# Mutating a nanobody against a DUF1828 domain-containing protein

Target, a DUF1828 domain-containing protein from Companilactobacillus: MTSIANDKKKRESKMDNDSYLTFPFEMGTLKEIKIRKIISGDQISLTDDGKVVRELILAGIGLNQVQECATKFGVDFDNQTLTITTDIDHVKMAKDKILQTMLLLATR

Starting nanobody, numbered sequentially along the chain: QVQLVESGGGLVQAGGSLTLSCVASGRTSRIYDMGWFRQAPGKEREFVAAIDVHLGGTNYADSVKGRFTISRDDAKNTVYLQMNSLKPEETAVYYCAADALTRSSDGVTPTIYWGQGTQVTVSS

Co-folded model of the target and the binder:
């Protein structure tokens, strides 16, 4: 995404600039899971901002386990962060994939 | 290409409650967020609450957390703002807003659409 689009969002009061979506699932010390939604052109990215991964690591889950599970669900794992990128027509499915990745790892 | 119509504003005593409604019409299939902003006289428009229309996640300004609730009726393209324990300083024009992905000469970009606003007056 270009810097012009990001500058436009920062100069306007917009609902989605730093929006977190809250889901009522507990993970370690987290009372709820927060997923950041990032809009870039026609793309929508959902990410844990590394926060859920950090809780998984603290619970003894290895980074290789996170990578393997993320790959199974089509979720990117990079820089200790889970991210999935999609479009508006598939964003419900993408949310399910990233949440399923987290919950499967949490129950191992 | 999105029209937003607010309703439900009015006069209420401090400590009271009020529910605002906003109906979206037009090209609503590209809307991904709906929400509320407010503007008191002499102040800048400020964020109040938002809901993701596909995922259902919500976001609130700190000043209204625990007192205001945003919700959505998917079948009617309508969002609601339940405002409880209202304070006189929350007197403002409340605006419905919708973020949508729209095609322009620079490609597909977020565009914000605004309603005309509804007055909420909280008497002390």
């Amino acid at each position: 995404m270009t810097s012009i689009a990001n500058d436009k969002k920062k100069r306007e009061s917009k609902m989605d600039n730093d929006s977190y979506l809250t889901f009522p699932f507990e993970m370690g010390t987290l009372k709820e899971i927060k997923i950041r939604k990032i809009i870039s052109g026609d793309q929508i990215s959902l990410t844990d901002d590394g926060k859920v991964v950090r809780e998984l690591i603290l619970a003894g889950i290895g980074l290789n386990q996170v990578q393997e599970c993320a790959t199974k669900f089509g979720v990117d794992f990079d820089n200790q962060t889970l991210t999935i990128t999609t479009d508006i027509d598939h964003v419900k499915m993408a949310k399910d994939k990233i949440l399923q990745t987290m919950l499967l790892l949490a129950t191992r | 290409q999105v029209q937003l119509v607010e309703s439900g504003g009015g006069l209420v005593q401090a400590g009271g409650s009020l529910t605002l409604s906003c109906v979206a019409s037009g090209r609503t299939s590209r809307i991904y967020d709906m929400g509320w902003f407010r503007q008191a006289p002499g102040k800048e428009r400020e964020f109040v609450a938002a809901i993701d229309v596909h995922l259902g996640g919500t976001n609130y300004a700190d000043s209204v957390k625990g007192r205001f609730t945003i919700s959505r009726d998917d079948a009617k393209n309508t969002v609601y703002l339940q405002m409880n324990s209202l304070k006189p300083e929350e007197t403002a024009v409340y605006y419905c807003a919708a973020d949508a992905l729209t095609r322009s000469s620079d490609g597909v970009t977020p565009t914000i659409y605004w309603g005309q606003g509804t007055q909420v007056t909280v008497s002390s």

All structures here, and all gains, losses and ties in affinity, were computed rather than measured.

## Step 1: Positions 29, 30 and 33

Ser29→Trp, Arg30→Asn and Asp33→Leu, all in CDR1, sharply decreased predicted affinity. In the parent, Ser29 and Arg30 only grazed the target near Ile88, while Asp33 formed a salt bridge with target Lys37, despite lying near the like-charged target Asp16. The variant could not be placed reliably. Leucine cannot keep that bridge, but the mutations were not separated.

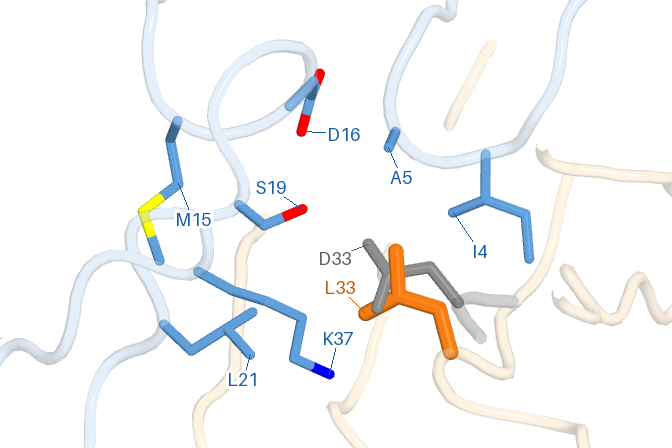
Asp33→Leu near target Met15, Asp16 and Lys37, with the old side chain gray, the new one orange and target residues blue. Only one of the repeated predictions is pictured each time, with dashes for its possible hydrogen bonds; the discussion ignores those that don't recur across predictions.

## Step 2: Position 34

Met34→Gly in CDR1 was expected to hurt. The methionine only brushed target Met15, so lost contact hardly explained why the modelled complex became uncertain. This position usually faces the nanobody core, and glycine may have loosened the loop's support.

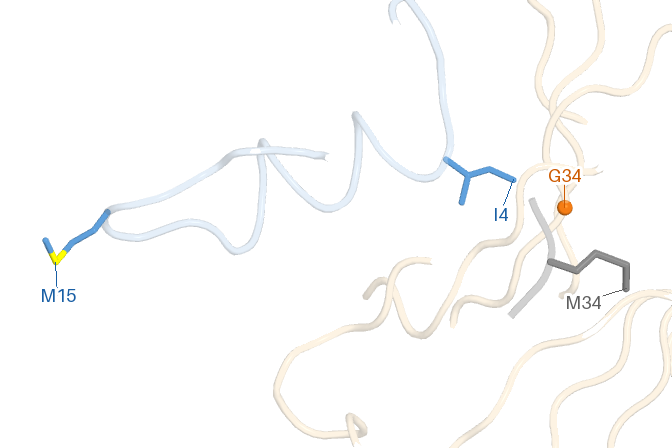
Met34→Gly with target Ile4 and Met15.

## Step 3: Positions 33, 54 and 97

Predicted affinity fell steeply with Asp33→Ser, His54→Phe and Ala97→Tyr. Asp33 had paired with target Lys37, His54 in CDR2 had rested against target Ile88 and Val91, and Ala97 in CDR3 against target Met15. No dependable binding geometry emerged. The lost charge and the crowding of Met15 by tyrosine were both plausible causes.

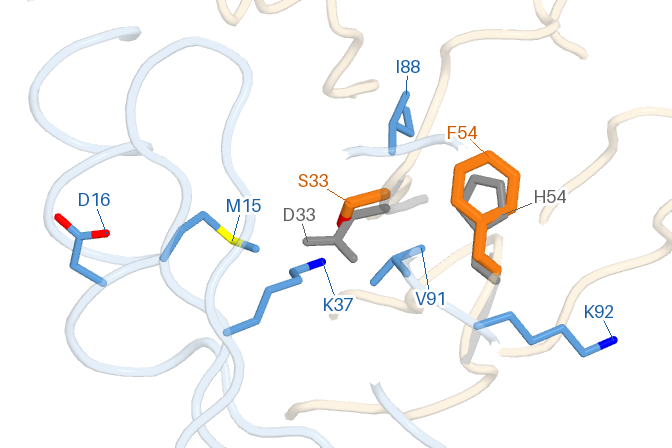
His54→Phe and Asp33→Ser with target Lys37, Ile88 and Val91.

## Step 4: Positions 54 and 55

His54→Asn and Leu55→Ile left predicted affinity essentially unchanged. Asn54 kept target Val91 but released Ile88. Ile55 retained target Leu21, Val91 and Lys95, trading Lys92 for Phe23 and Leu46. Elsewhere, binder Arg30 settled against target Ile88, and binder Thr58 gained a main-chain hydrogen bond with target Thr22. These exchanges apparently balanced out, and the parent stayed.

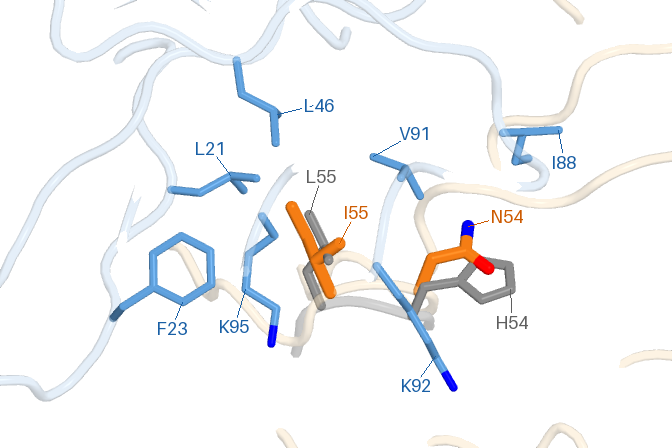
Leu55→Ile and His54→Asn among target Leu21, Phe23, Leu46, Ile88 and Val91.

## Step 5: Position 33

On its own, Asp33→Phe was expected to hurt badly. The salt bridge to target Lys37 was no longer possible, and the nanobody had no trustworthy placement. Pairing with that lysine seemed to matter more than any repulsion from target Asp16, consistent with the earlier leucine and serine variants.

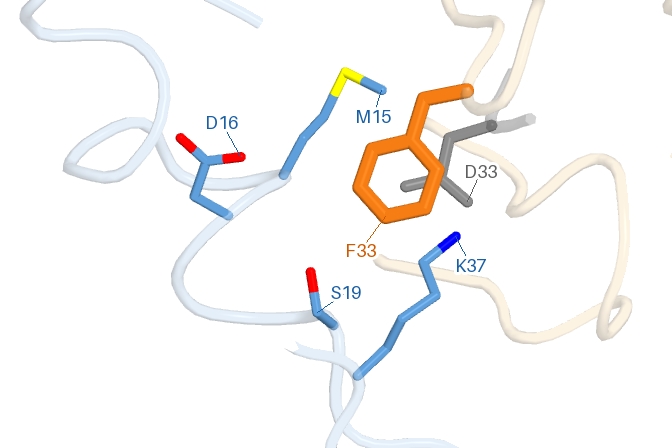
Asp33→Phe near target Asp16 and Lys37.

## Step 6: Position 32

Tyr32→Thr in CDR1 decreased predicted affinity. The tyrosine had lain against target Ile39, and the variant's orientation was uncertain. The shorter threonine probably gave up hydrophobic contact that this parent relied on.

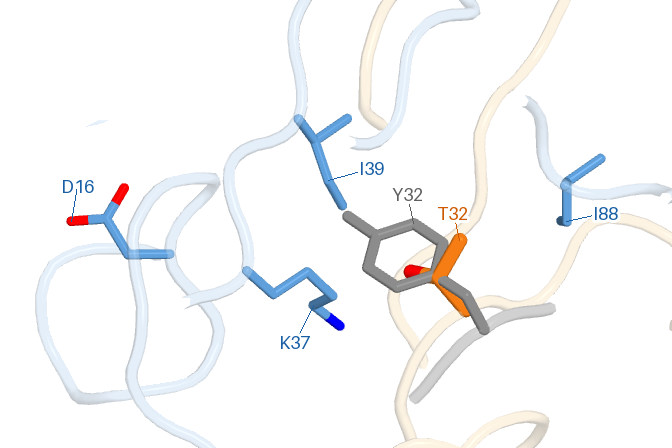
Tyr32→Thr with target Lys37, Ile39 and Ile88.

## Step 7: Positions 31, 32 and 99

With Ile31→Val, Tyr32→Thr and Asp99→Arg, predicted affinity increased, and this variant became the parent. Asp99 in CDR3 had simply leaned on target Met15. Arg99 lay along target Met15, Asp16 and Asn17, hydrogen bonding to the Met15 backbone and to Asn17. A long, positive hydrogen-bond donor plausibly suited this loop better than an acid near Asp16.

The nanobody also shifted. Thr32 met target Ile88 in place of Ile39, while Val31, like the isoleucine before it, only skimmed Ile88. Binder Phe47 reached target Lys14, and binder Leu55 gained target Phe23 and a backbone hydrogen bond to target Lys95. Since Thr32 alone had been unfavorable, Arg99 was the likeliest contributor, though it was never isolated.

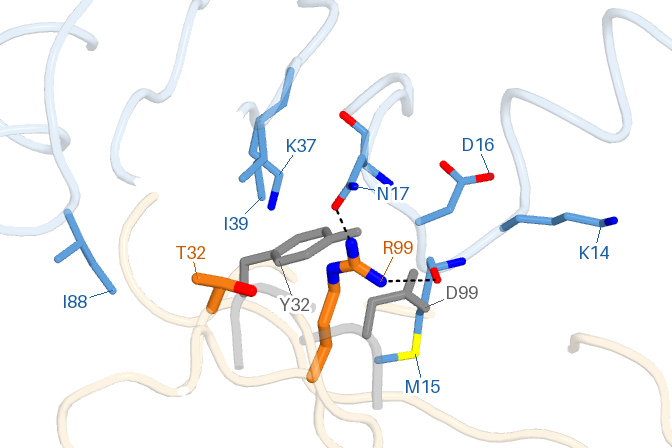
Asp99→Arg and Tyr32→Thr with target Met15, Asp16, Asn17, Ile39 and Ile88.

## Step 8: Positions 101 and 110

The CDR3 pair Leu101→Val and Pro110→Ala was expected to hurt. Val101 kept target Ile39 and added Asp42 and Ile44, while position 110 stayed marginal, near target Asp16 instead of Asn17. Binder Arg99 and Leu55 also gained contacts, but Leu55 lost its hydrogen bond to target Lys95 and binder Val108 left target Gly41. The contacts gave no clear explanation; removing proline may have made the loop floppier.

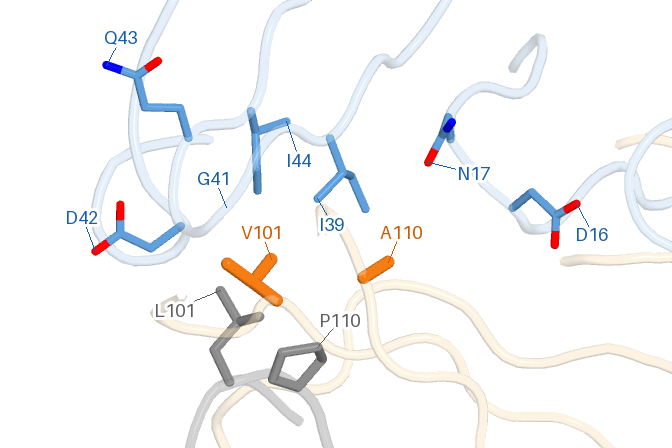
Leu101→Val and Pro110→Ala with target Asp16, Asn17, Ile39, Asp42 and Ile44.

## Step 9: Positions 30, 58 and 112

A large decrease in predicted affinity followed Arg30→Ile, Thr58→Ser and Ile112→Leu, and the model settled on no reliable complex. In the parent, Arg30 formed a salt bridge with target Asp42 and touched Ile88, Thr58 hydrogen bonded to the backbone of target Thr22, and Ile112 scarcely reached target Met15. Losing the arginine's charge was the most obvious suspect, the other mutations being conservative.

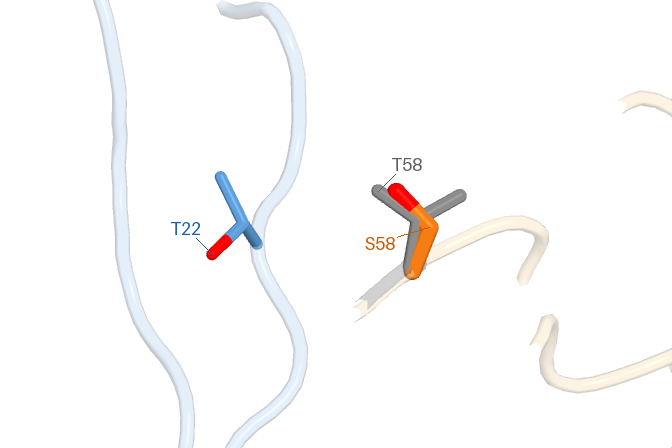
Thr58→Ser beside target Thr22, with the variant laid onto the parent's pose.

## Step 10: Positions 57 and 103

Gly57→Leu and Arg103→Tyr lowered predicted affinity. Leu57 in CDR2 pressed against target Leu21 and Phe23, which glycine had only approached, but Tyr103 in CDR3 lost the arginine's salt bridge to target Asp42 and found no lasting partner. The nanobody moved, breaking binder Arg30's bridge to Asp42 and drawing binder Leu55 away from target Phe23 and Leu46. New packing, including some at target Ile39 and Lys92, apparently could not compensate.

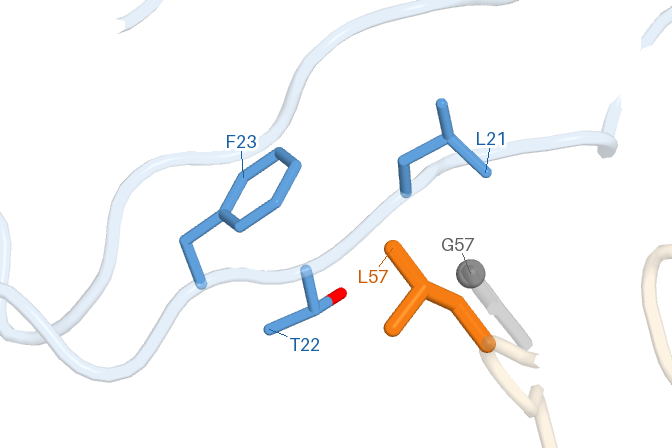
Gly57→Leu with target Leu21, Thr22 and Phe23.

## Step 11: Positions 54 and 55

His54→Asn and Leu55→Ile, tried on the current parent, were expected to help and were carried forward. Asn54 kept only target Val91, giving up Ile88 and Lys92. Ile55 occupied the same largely hydrophobic site as leucine, formed by target Leu21, Phe23, Leu46, Val91 and Lys95, but without the backbone hydrogen bond to Lys95. These losses did not explain the gain. As the pair had been neutral in step 4, it may have fitted better after the shift in step 7.

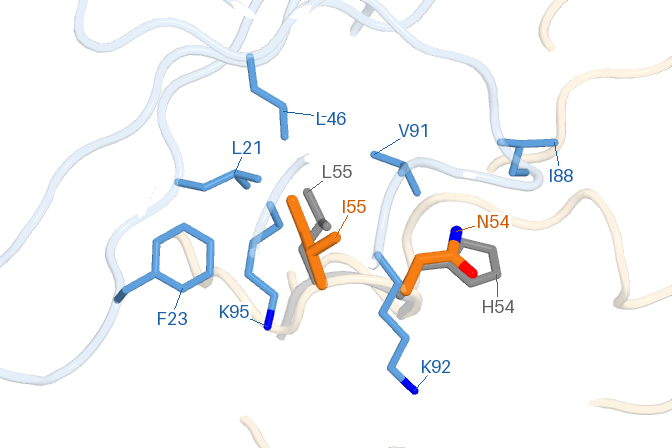
Leu55→Ile and His54→Asn with target Leu21, Phe23, Leu46, Val91 and Lys95.

## Step 12: Position 58

Thr58→Tyr in CDR2 increased predicted affinity and entered the parent. The main-chain hydrogen bond with target Thr22 persisted, and tyrosine added packing against target Thr22 and Pro24. Aromatic rings sit well against proline, so the gain probably came from covering more surface while preserving the backbone pairing with this strand.

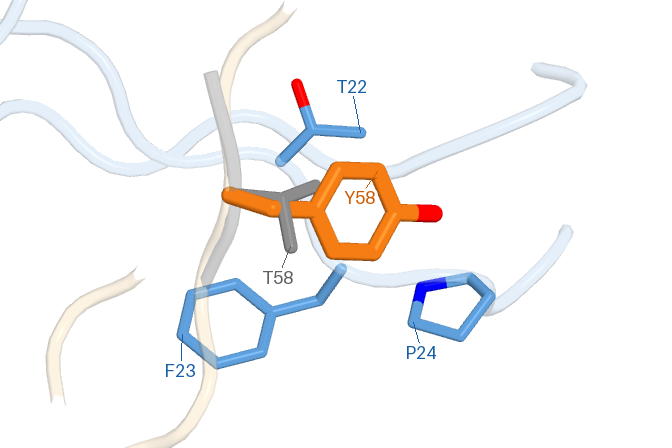
Thr58→Tyr with target Thr22, Phe23 and Pro24.

## Step 13: Positions 33, 52 and 101

Together, Asp33→Pro, Asp52→Gly and Leu101→Met were expected to hurt severely. Both aspartates had formed salt bridges with target Lys37; Asp52, in CDR2, also touched target Leu21, and Leu101 contacted target Ile39. No credible placement remained, probably because Lys37 had lost its acidic partners, although proline and glycine could also have disturbed the loops.

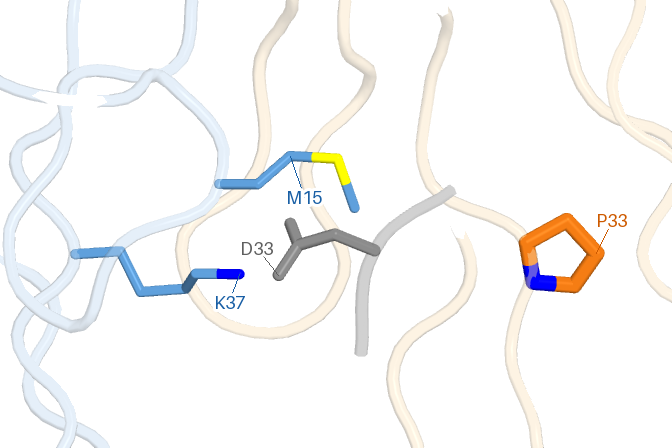
Asp33→Pro near target Met15 and Lys37, with the variant superimposed on the parent's pose.

## Step 14: Position 34

Met34→Gly made no appreciable difference to predicted affinity this time and was not kept. Glycine, like methionine, made only glancing contact with target Met15. The more developed interface perhaps tolerated whatever had caused the loss in step 2.

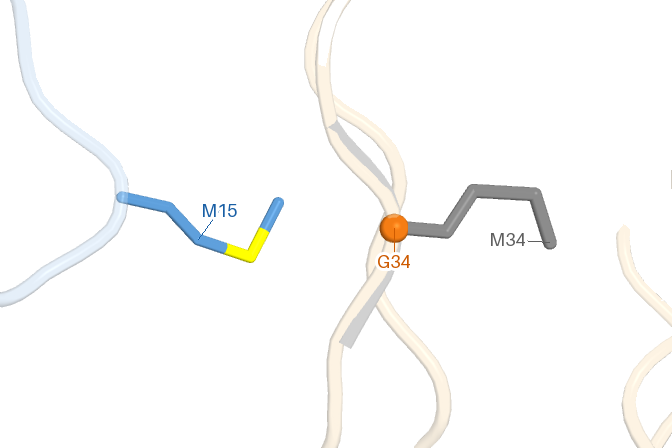
Met34→Gly beside target Met15.

## Step 15: Positions 108 and 112

Predicted affinity held steady with Val108→Thr and Ile112→Thr in CDR3, so the parent stood. Thr108 preserved valine's contacts with target Gly41 and Asp42 and added a hydrogen bond to Asp42. Thr112 lost a faint contact with target Met15, while binder Leu101 reached target Ile88. The new hydrogen bond may merely have replaced one to water.

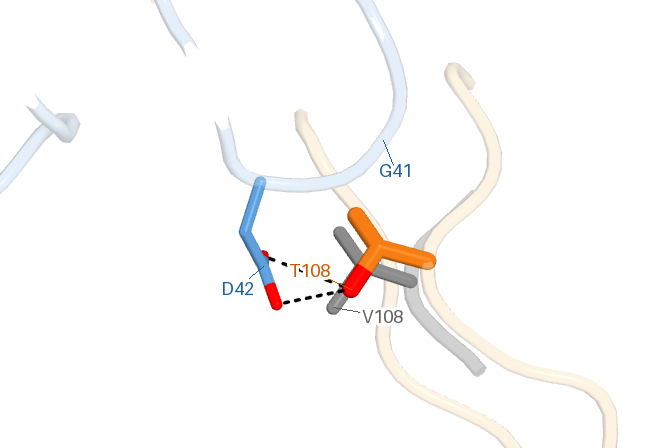
Val108→Thr with target Gly41 and Asp42.

## Step 16: Positions 52 and 101

Asp52→Tyr with Leu101→Met greatly decreased predicted affinity and left the complex poorly defined. Tyrosine could not replace the salt bridge to target Lys37 and may have crowded target Leu21. However, both Asp52 variants also carried Met101, so disruption of the contact with target Ile39 could not be excluded.

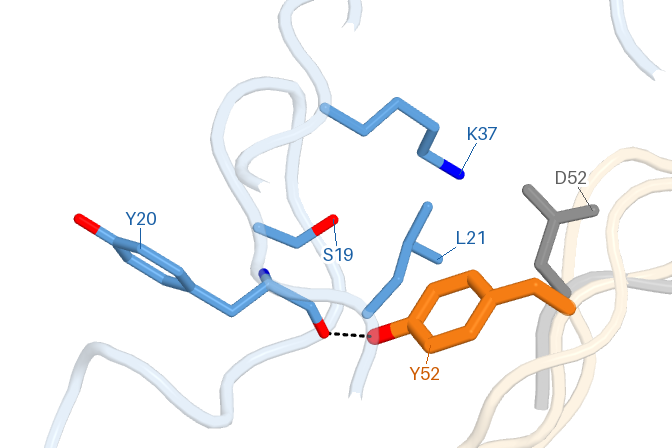
Asp52→Tyr near target Tyr20, Leu21 and Lys37.

## What the predictions favor

The best design came from step 12, with predicted affinity far above the start. It carried Ile31→Val, Tyr32→Thr, His54→Asn, Leu55→Ile, Thr58→Tyr and Asp99→Arg, and its interface was modelled with confidence.

Final nanobody: QVQLVESGGGLVQAGGSLTLSCVASGRTSRVTDMGWFRQAPGKEREFVAAIDVNIGGYNYADSVKGRFTISRDDAKNTVYLQMNSLKPEETAVYYCAARALTRSSDGVTPTIYWGQGTQVTVSS

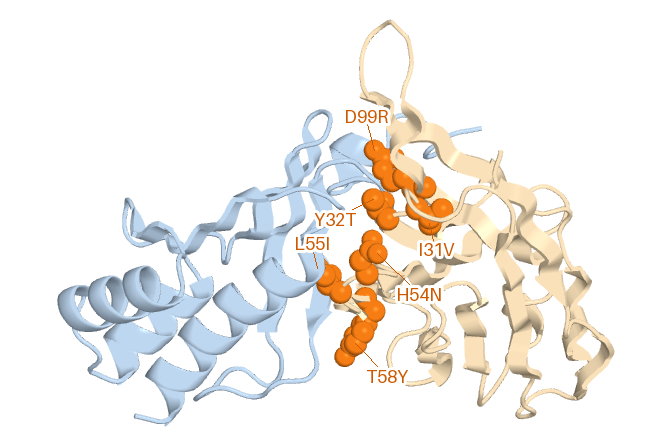
The final complex, with the target pale blue, the nanobody pale orange and side chains that differ from the start as orange spheres.

The predictions favored complementary charges: acids at binder positions 33 and 52 for target Lys37, and arginines at 30 and 103 near target Asp42. The evidence was most direct for Asp33. Arginine at 99, hydrogen bonding to the target's Met15–Asn17 loop, was part of a favored combination.

They also favored an aliphatic residue at 55 in the site around target Leu21, Phe23, Leu46 and Val91, with Ile55 and Asn54 preferred as a pair in the later parent. Position 58 did best with tyrosine, its backbone bonded to target Thr22 and its ring by Pro24. Binder Phe37, Ala50 and Ala97 surrounded target Met15, and Leu101 covered target Ile39.

The main thing to avoid was trading the salt-bridging residues for neutral ones, since every variant that did so lost predicted affinity. Extra contacts alone did not assure a predicted gain, and a mutation's effect could change with the parent.